An aspartate sits on a helix of this bacterial DUF6876 domain-containing protein, a negative charge among aromatic and leucine side chains. The binder is a nanobody, and both chains are numbered sequentially, without an antibody scheme.

Target: MKGHKMHLEIQDLSQFTGTQYWYKNSLFPGYTYTDGVKYVATQANAYWLMDAILSHQLIPKVKRELFQQWTLTLTENSAAVLVCDDGNDNVVMQIHIAFTDFPLSEIKMYLTNKVLLLPSEY

Starting nanobody: EVQLVESGGGLVQAGGSLRLFCAASGFTLGNDLVAWLRQAPGKRREWVALILGGGLKIYADSVKDRFTISRDNAKNTVSLQMNSLKPEDTAIYFCARTDQNGEALWGQGTQVTVSS

Computed backbone of the complex, before any changes:
């Protein structure tokens, strides 16, 4: 299997100020994602992150939040924490990720109206 | 060539148990997200259970506490233990993962039939 080289810098995300296309998620086709999210997923081999966020929509307390802020933060030993909050600092869910090679120490995505997008695209 | 192959389906009486297996060939599952879905005749495909990288597990409410998803990296498989089966669990069960291009890779499915 040919892997993608992970080349993602935080300044690369600022170019995404809106989206030209909306892409359907293959496993969760009721949801779409933006050009910026697609860029992150492809450059960081991070479709797993999108899948993690969208799979948690199967949980009622997450699904009922109309605006969701998802933050992945790297921790020690290549671990991470993935946190969903309501955009007002009220934590809805926190998930421990045992291992990730995500190339940035932190990334934030919004989920609203069944669209996953970068904050710069909001 | 990469593929997922489901096995372990069959006919079982209500209240019984089955164990499904999803085997990867041509690639290593590792910590990939693997999902089990099912589709009953005339119904939409629905999520059943999934296992994330690092072993975090999520279940649909309809199967919570009856089904258990597990990963066996030594055998390059994910399994679904199904206990206390009900007729409404009758379906074709599929496993799936997302490839590096964002495309779903599906198995062919295995039939589970739960008789009363």
């Amino acid at each position: 299997m040919k892997g993608h080289k992970m080349h993602l810098e935080i300044q690369d995300l600022s170019q995404f100020t809106g989206t030209q296309y909306w892409y359907k998620n293959s496993l969760f086709p009721g949801y779409t994602y933006t050009d910026g999210v697609k860029y992150v997923a492809t450059q960081a081999n991070a479709y797993w992150l999108m899948d993690a966020i969208l799979s948690h929509q199967l949980i009622p307390k997450v699904k009922r939040e109309l605006f969701q802020q998802w933050t992945l933060t790297l921790t020690e030993n290549s671990a991470a924490v993935l946190v969903c909050d309501d955009g007002n600092d009220n934590v809805v869910m926190q998930i421990h990720i045992a291992f990730t090679d995500f190339p940035l120490s932190e990334i934030k995505m919004y989920l609203t109206n069944k669209v996953l997008l970068l904050p710069s695209e909001y | 060539e990469v593929q997922l192959v489901e096995s372990g389906g069959g006919l079982v009486q209500a209240g019984g148990s089955l164990r499904l297996f999803c085997a990867a060939s041509g690639f290593t599952l590792g910590n990939d997200l693997v999902a089990w879905l099912r589709q009953a005749p005339g119904k939409r495909r629905e999520w059943v259970a999934l296992i994330l990288g690092g072993g975090l597990k999520i279940y649909a409410d309809s199967v919570k506490d009856r089904f258990t998803i597990s990963r066996d990296n030594a055998k390059n498989t994910v399994s679904l233990q199904m206990n206390s089966l009900k007729p409404e669990d009758t379906a074709i069960y599929f496993c799936a993962r997302t490839d590096q291009n964002g495309e779903a890779l599906w198995g062919q499915g295995t039939q589970v039939t739960v008789s009363s």

All structures and outcomes here are computed, so they are plausible estimates and not measurements. Each variant is compared with the parent, the best design so far, and all substitutions are in the binder.

What comes of changing phenylalanine 27 to leucine, leucine 56 to tryptophan and threonine 98 to histidine? Phe27 has no steady contact, Leu56 grazes target His56, and Thr98 packs on target Tyr47 and hydrogen-bonds to Asp51. The modelled interface is about as good, and the parent stays. In a shifted pose, Trp56 reaches target Ile95 and His96, while His98 meets Leu27 and keeps the Asp51 bond.

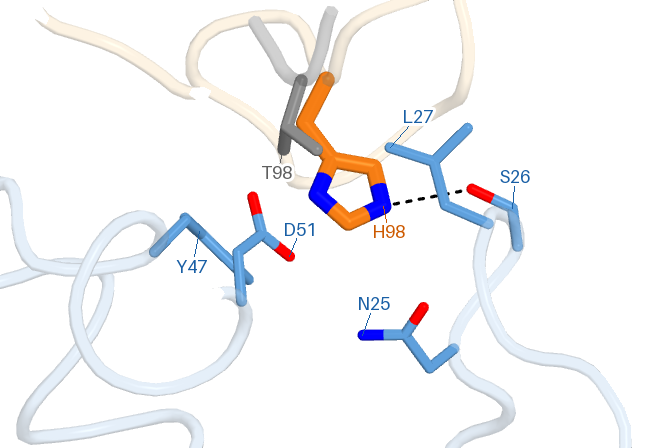
Threonine 98 to histidine near target Leu27, Tyr47 and Asp51, with the old side chain gray, the new one orange and target residues blue. In every panel, a dashed line is a polar contact in that particular model; the text counts only contacts that most of the models share.

How does aspartate 99 to valine fare? This CDR3 aspartate only brushes target Tyr47. Expected affinity hardly moves, so the parent remains. The pose shifts, and valine finds no lasting partner.

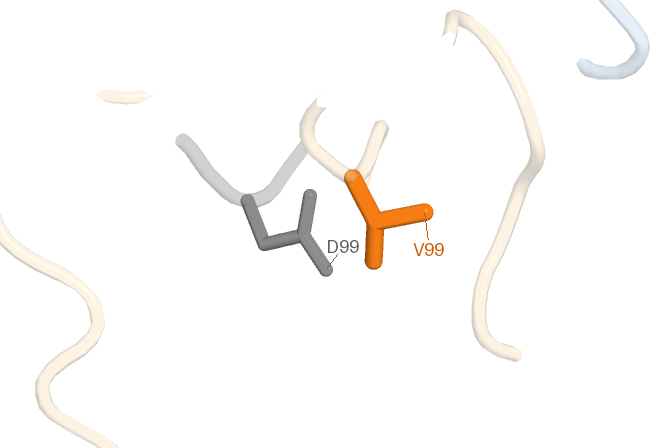
Aspartate 99 to valine, with no target residue close enough to draw.

And glutamine 100 to proline? The glutamine lightly touches target Asn45 and Tyr47. The modelled interface is essentially unchanged, as is the parent. Proline makes the same faint contacts.

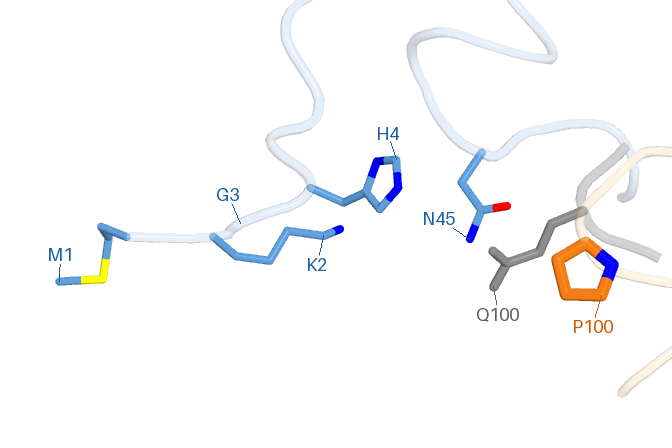
Glutamine 100 to proline near target His4 and Asn45.

What does glycine 54 to valine do in CDR2? The glycine scarcely reaches target Ala98. The modelled interface improves greatly, and this variant becomes the parent. Valine packs on target Trp48 and Ile97, and the pose shifts, bringing binder Leu33 and Leu50 against target Phe28. Covering these hydrophobic surfaces probably outweighs the loss of Thr98's contacts with target Tyr47 and Asp51.

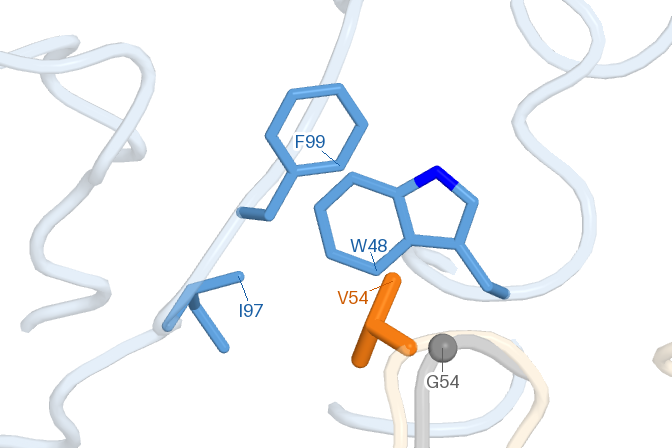
Glycine 54 to valine by target Trp48 and Ile97, with the old binder laid onto the new pose.

What about alanine 104 to asparagine? Ala104 rests on target Leu27 and hydrogen-bonds through its backbone to Ser26. The substitution is expected to reduce affinity sharply and is dropped. No reliable pose emerges, perhaps because a larger, polar group fits poorly against the leucine.

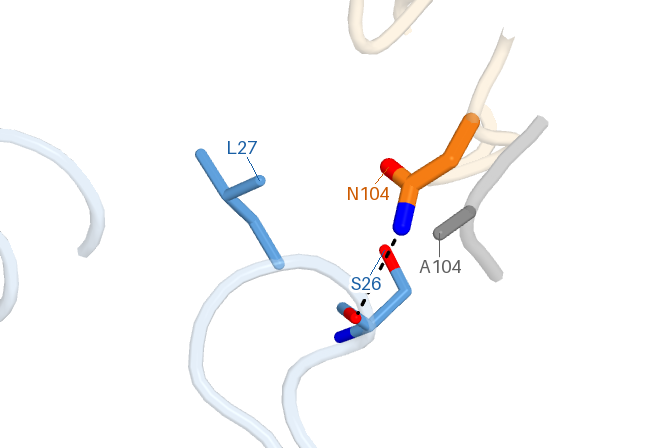
Alanine 104 to asparagine beside target Ser26 and Leu27.

What follows from glycine 102 to phenylalanine? The glycine's backbone hydrogen-bonds to target Ser26. The modelled interface deteriorates, and the parent stays. The bonds survive and the ring adds packing on target Lys24, Asn25, Tyr33, Tyr47 and Met50, so the contacts do not explain the decline.

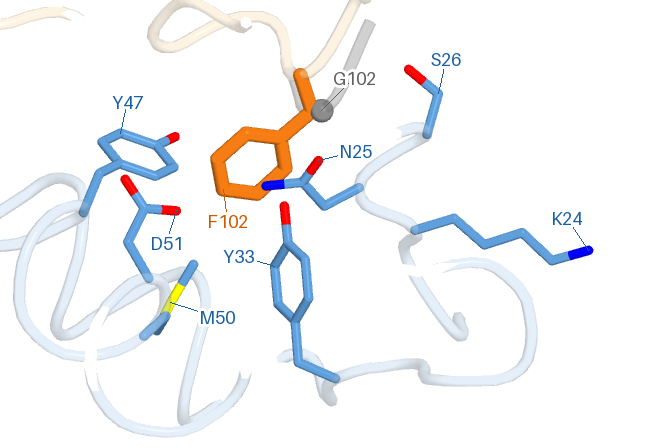
Glycine 102 to phenylalanine among target Lys24, Asn25, Ser26, Tyr33, Tyr47 and Met50.

How does glutamine 100 to arginine compare? In this parent, Gln100 packs on target Tyr47 and makes a backbone hydrogen bond to it. Arginine is expected to enhance affinity and is carried forward. It retains only the packing, leaving the gain without an evident cause.

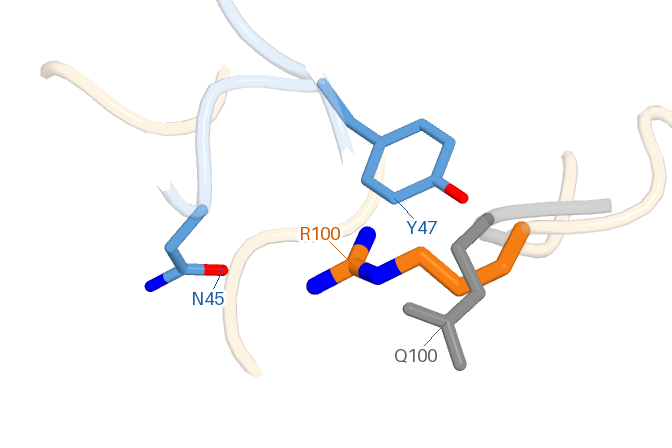
Glutamine 100 to arginine near target Asn45 and Tyr47.

What happens with leucine 56 to glutamate, threonine 98 to lysine and asparagine 101 to tyrosine? Leu56 lies on target His56 and Ile95, Thr98 hydrogen-bonds to target Asn25 and touches Leu27, and Asn101 grazes target Lys24. The modelled interface improves, making this the new parent. Glu56 hydrogen-bonds to target His56, Lys98 forms a salt bridge with target Asp51, and Tyr101 packs on target His4 and Asn45. The pose shifts, and Arg100 now bonds to the backbone of target Asn45. Better polar pairing is a likely reason, though no single substitution can take the credit.

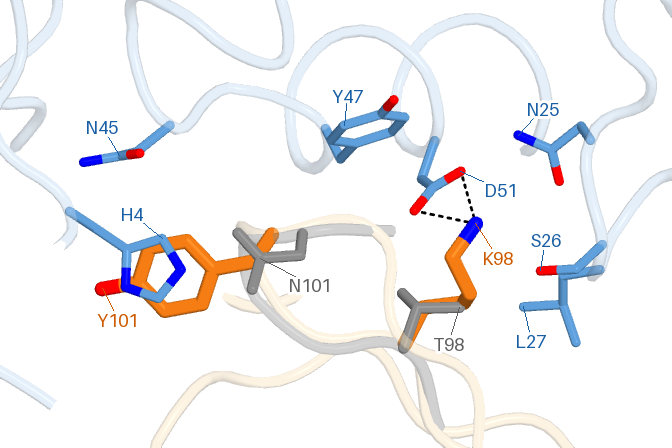
Threonine 98 to lysine and asparagine 101 to tyrosine near target His4, Asn45 and Asp51, with the old binder laid onto the new pose.

What of leucine 52 to phenylalanine, aspartate 99 to leucine and arginine 100 to lysine? Leu52 skims target Ala52, Ser55 and His56, and Asp99 skims target Tyr47 and Asp51. Arg100 hydrogen-bonds to the backbones of target Asn45 and Tyr47 and forms a salt bridge with Asp101. The modelled interface deteriorates badly, and the set is discarded. The variant has no dependable placement, and the blame cannot be apportioned.

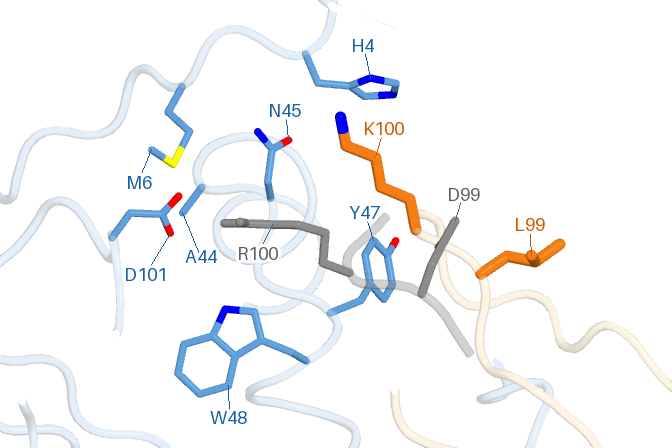
Arginine 100 to lysine and aspartate 99 to leucine near target Asn45, Tyr47 and Asp101, with the variant laid onto the parent's pose.

Suppose arginine 100 to lysine comes instead with leucine 50 to histidine and isoleucine 58 to proline? Alongside Arg100's contacts, Leu50 covers target Phe28, Ser55 and Leu58, and Ile58 covers target Ser55, His56 and Ile59. The trio is expected to reduce affinity greatly and is not kept. The pose is again uncertain. Histidine may suit the hydrophobic patch poorly and proline may distort the backbone, but neither they nor the lysine is tested alone.

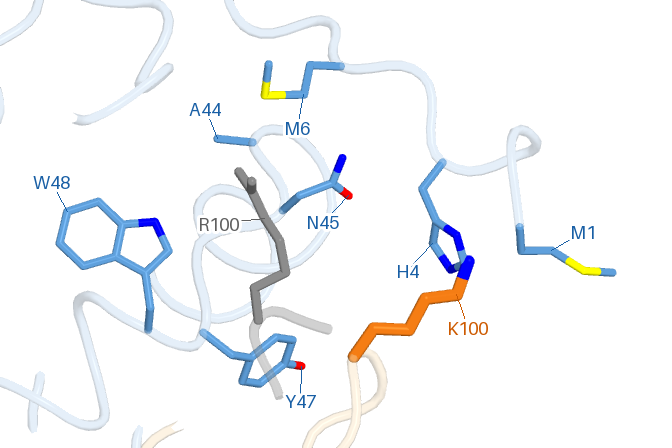
Arginine 100 to lysine near target Asn45 and Tyr47, with the variant laid onto the parent's pose.

What is the effect of leucine 29 to phenylalanine? This CDR1 leucine has no stable hold on the target. The modelled interface stays level, and the parent stands. Phenylalanine makes no steady contact either.

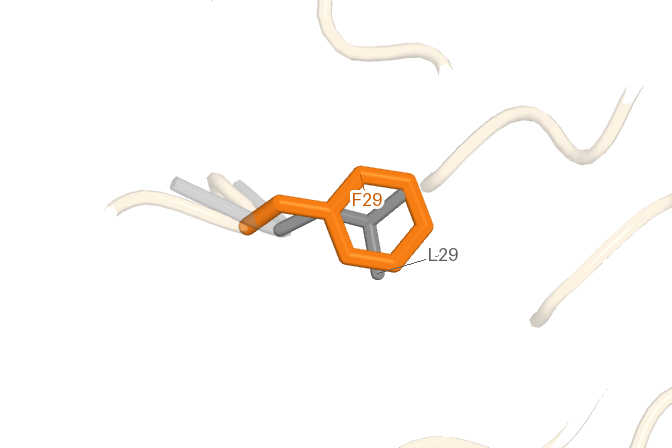
Leucine 29 to phenylalanine, with no target residue within drawing range.

And glycine 102 to methionine? The glycine now just brushes target Ser26 and Tyr47. The modelled interface deteriorates markedly, so glycine stays. Methionine packs on target Tyr47, but Arg100 loses its packing on target Asn45 and Tyr101 leaves target His4. As with phenylalanine, bulk here may disturb the loop's shape.

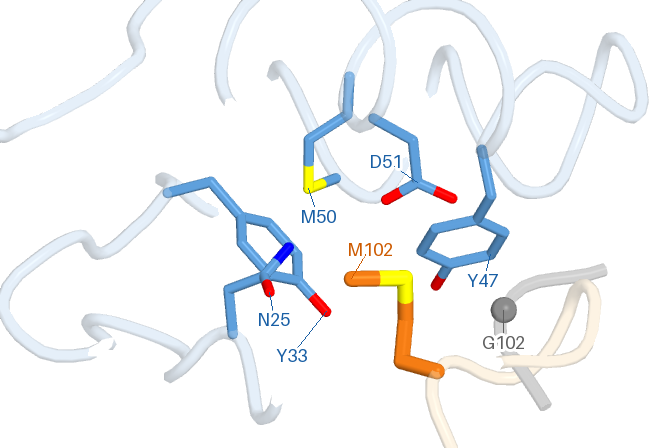
Glycine 102 to methionine near target Asn25, Tyr33, Tyr47 and Met50.

How does lysine 98 to tyrosine turn out? The lysine lies against target Leu27 and pairs with Asp51. A large reduction in affinity is expected, and the parent is retained. Tyrosine keeps only the Leu27 contact, while binder Trp106 loses its own packing there. The missing salt bridge is a likely cause.

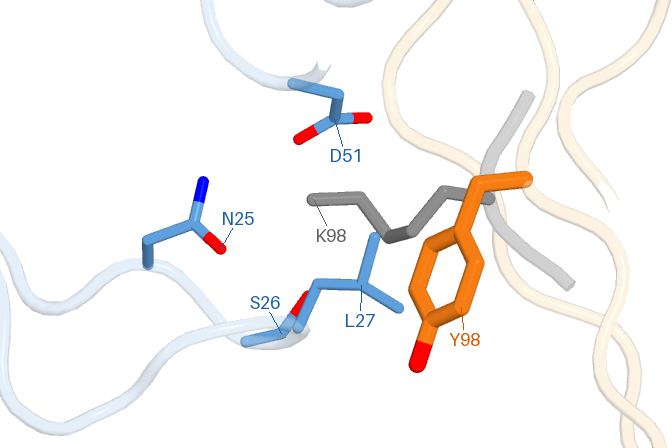
Lysine 98 to tyrosine by target Leu27 and Asp51.

What does leucine 33 to histidine bring? This CDR1 leucine packs against target Asp51. The modelled interface deteriorates severely, and leucine stays. With no trustworthy pose, one can only suppose that a rigid, polar ring fits this spot badly.

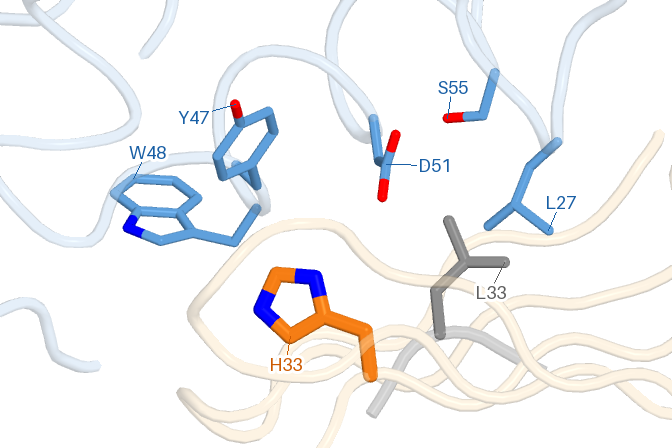
Leucine 33 to histidine near target Tyr47, Trp48 and Asp51.

What about lysine 98 to methionine? Here again the starting point is packing on target Leu27 and a salt bridge to Asp51. Methionine is expected to reduce affinity steeply and is set aside. It touches target Ser26, Leu27 and Asp51, but the salt bridge goes, as do contacts made by Arg100 and Tyr101. Since methionine is similar in shape but neutral, the charge probably matters.

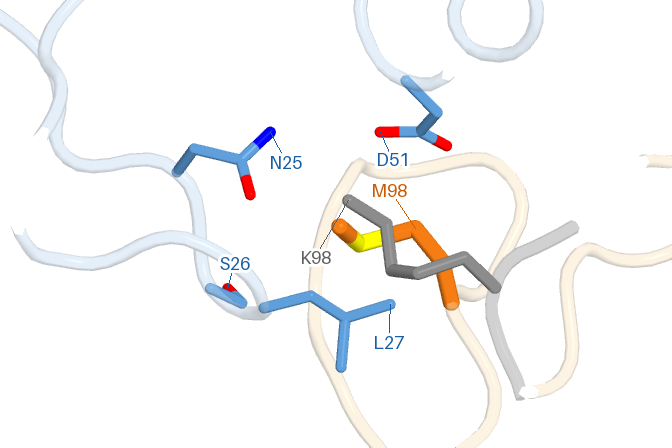
Lysine 98 to methionine beside target Ser26, Leu27 and Asp51.

What results from aspartate 99 to glutamine? Asp99 makes only glancing contact with target Tyr47 and Asp51. The modelled interface deteriorates greatly, leaving the parent in place. Glutamine has no steady partner, and Arg100 loses its bonds to target Tyr47 and Asp101. The aspartate may help position that arginine, which was absent when valine was tolerated here.

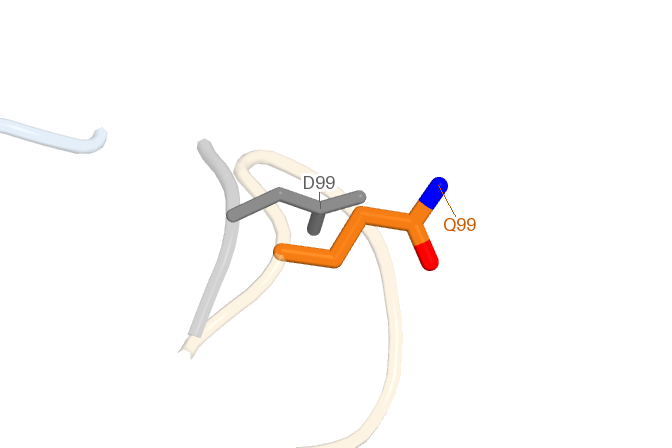
Aspartate 99 to glutamine, with the old binder laid onto the new pose and no target residue near enough to draw.

And leucine 33 to tyrosine? The leucine's partner is still target Asp51. This variant is expected to reduce affinity substantially and is not adopted. Like the histidine variant it finds no convincing pose, suggesting little room for a ring.

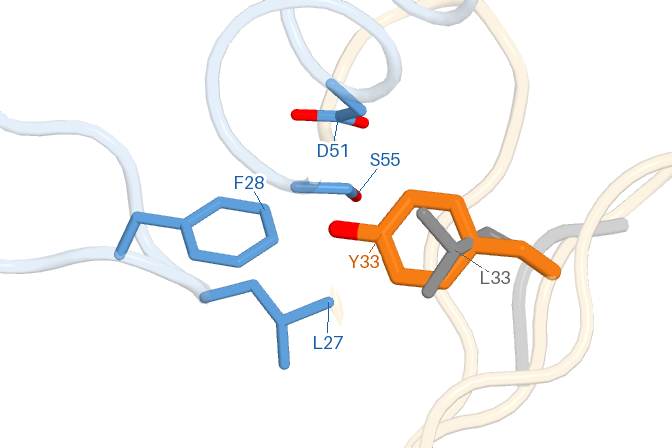
Leucine 33 to tyrosine near target Phe28, Asp51 and Ser55, with the variant laid onto the parent's pose.

What happens on reverting glutamate 56 to leucine, arginine 100 to glutamine and tyrosine 101 to asparagine? Glu56 bonds to target His56, Arg100 to target Asn45, Tyr47 and Asp101, and Tyr101 packs on target His4 and Asn45. The modelled interface deteriorates sharply, and the parent holds. Leu56 packs on target Ile95, Gln100 on target Asn45, and Asn101 grazes target Tyr47. Packing apparently cannot replace the lost polar bonds, even with Lys98 still present.

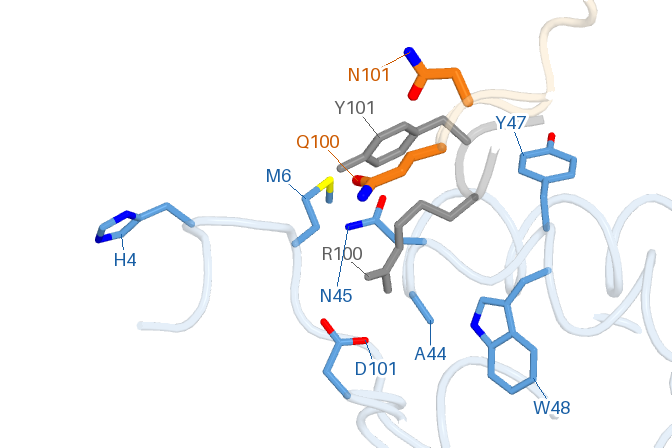
Arginine 100 to glutamine and tyrosine 101 to asparagine near target His4, Asn45, Tyr47 and Asp101.

What does arginine 100 to glycine do? The arginine ties CDR3 to target Asn45, Tyr47 and Asp101. Glycine is expected to reduce affinity heavily and is not kept. It merely brushes target Tyr47, and extra packing by Leu52 and Glu56 does not compensate. This single substitution suggests that the parent depends on the arginine.

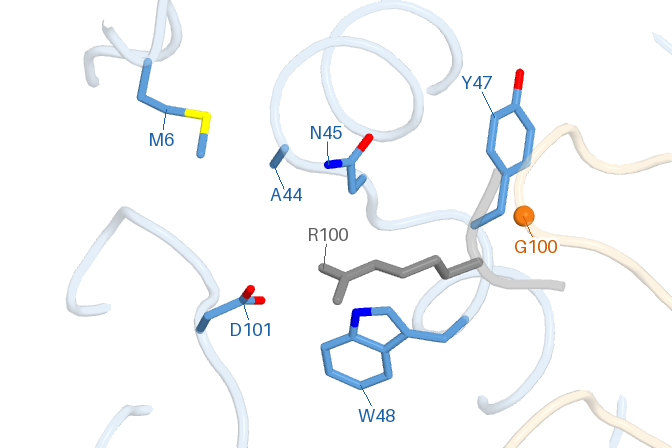
Arginine 100 to glycine near target Asn45, Tyr47 and Asp101.

The best design overall carries glycine 54 to valine, leucine 56 to glutamate, threonine 98 to lysine, glutamine 100 to arginine and asparagine 101 to tyrosine. Its modelled interface is confidently placed and greatly improved over the start.

Final nanobody: EVQLVESGGGLVQAGGSLRLFCAASGFTLGNDLVAWLRQAPGKRREWVALILGVGEKIYADSVKDRFTISRDNAKNTVSLQMNSLKPEDTAIYFCARKDRYGEALWGQGTQVTVSS

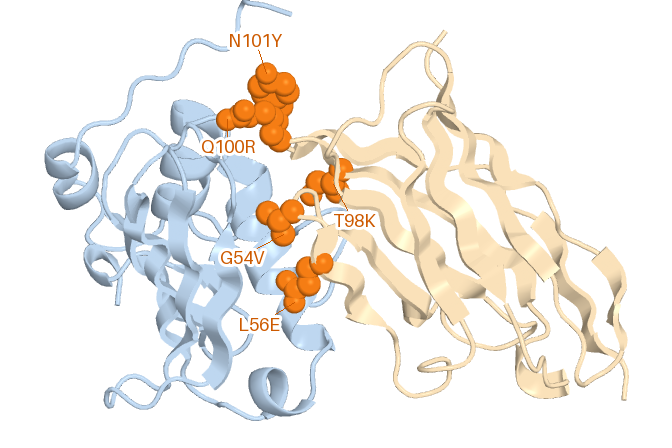
The final complex, with the target pale blue, the binder pale orange and side chains that differ from the start as orange spheres.

For this target, the predictions favor two positive charges in CDR3: Lys98 against target Asp51, and Arg100 reaching target Asp101 and the backbone of Asn45. They also favor a compact hydrophobic residue, Val54, on target Ile97. Binder Leu50, Ile58, Trp47 and Trp106 cover the hydrophobic surface formed by target Leu27, Phe28, Leu58 and Ile59. Glu56 at target His56 and Tyr101 at target His4 fit well, though neither is tested alone.

The predictions disfavor rings at binder position 33, bulk at 102, asparagine at 104 and the removal of either positive charge. Asp99 seems worth keeping beside Arg100, despite how little of the target it touches.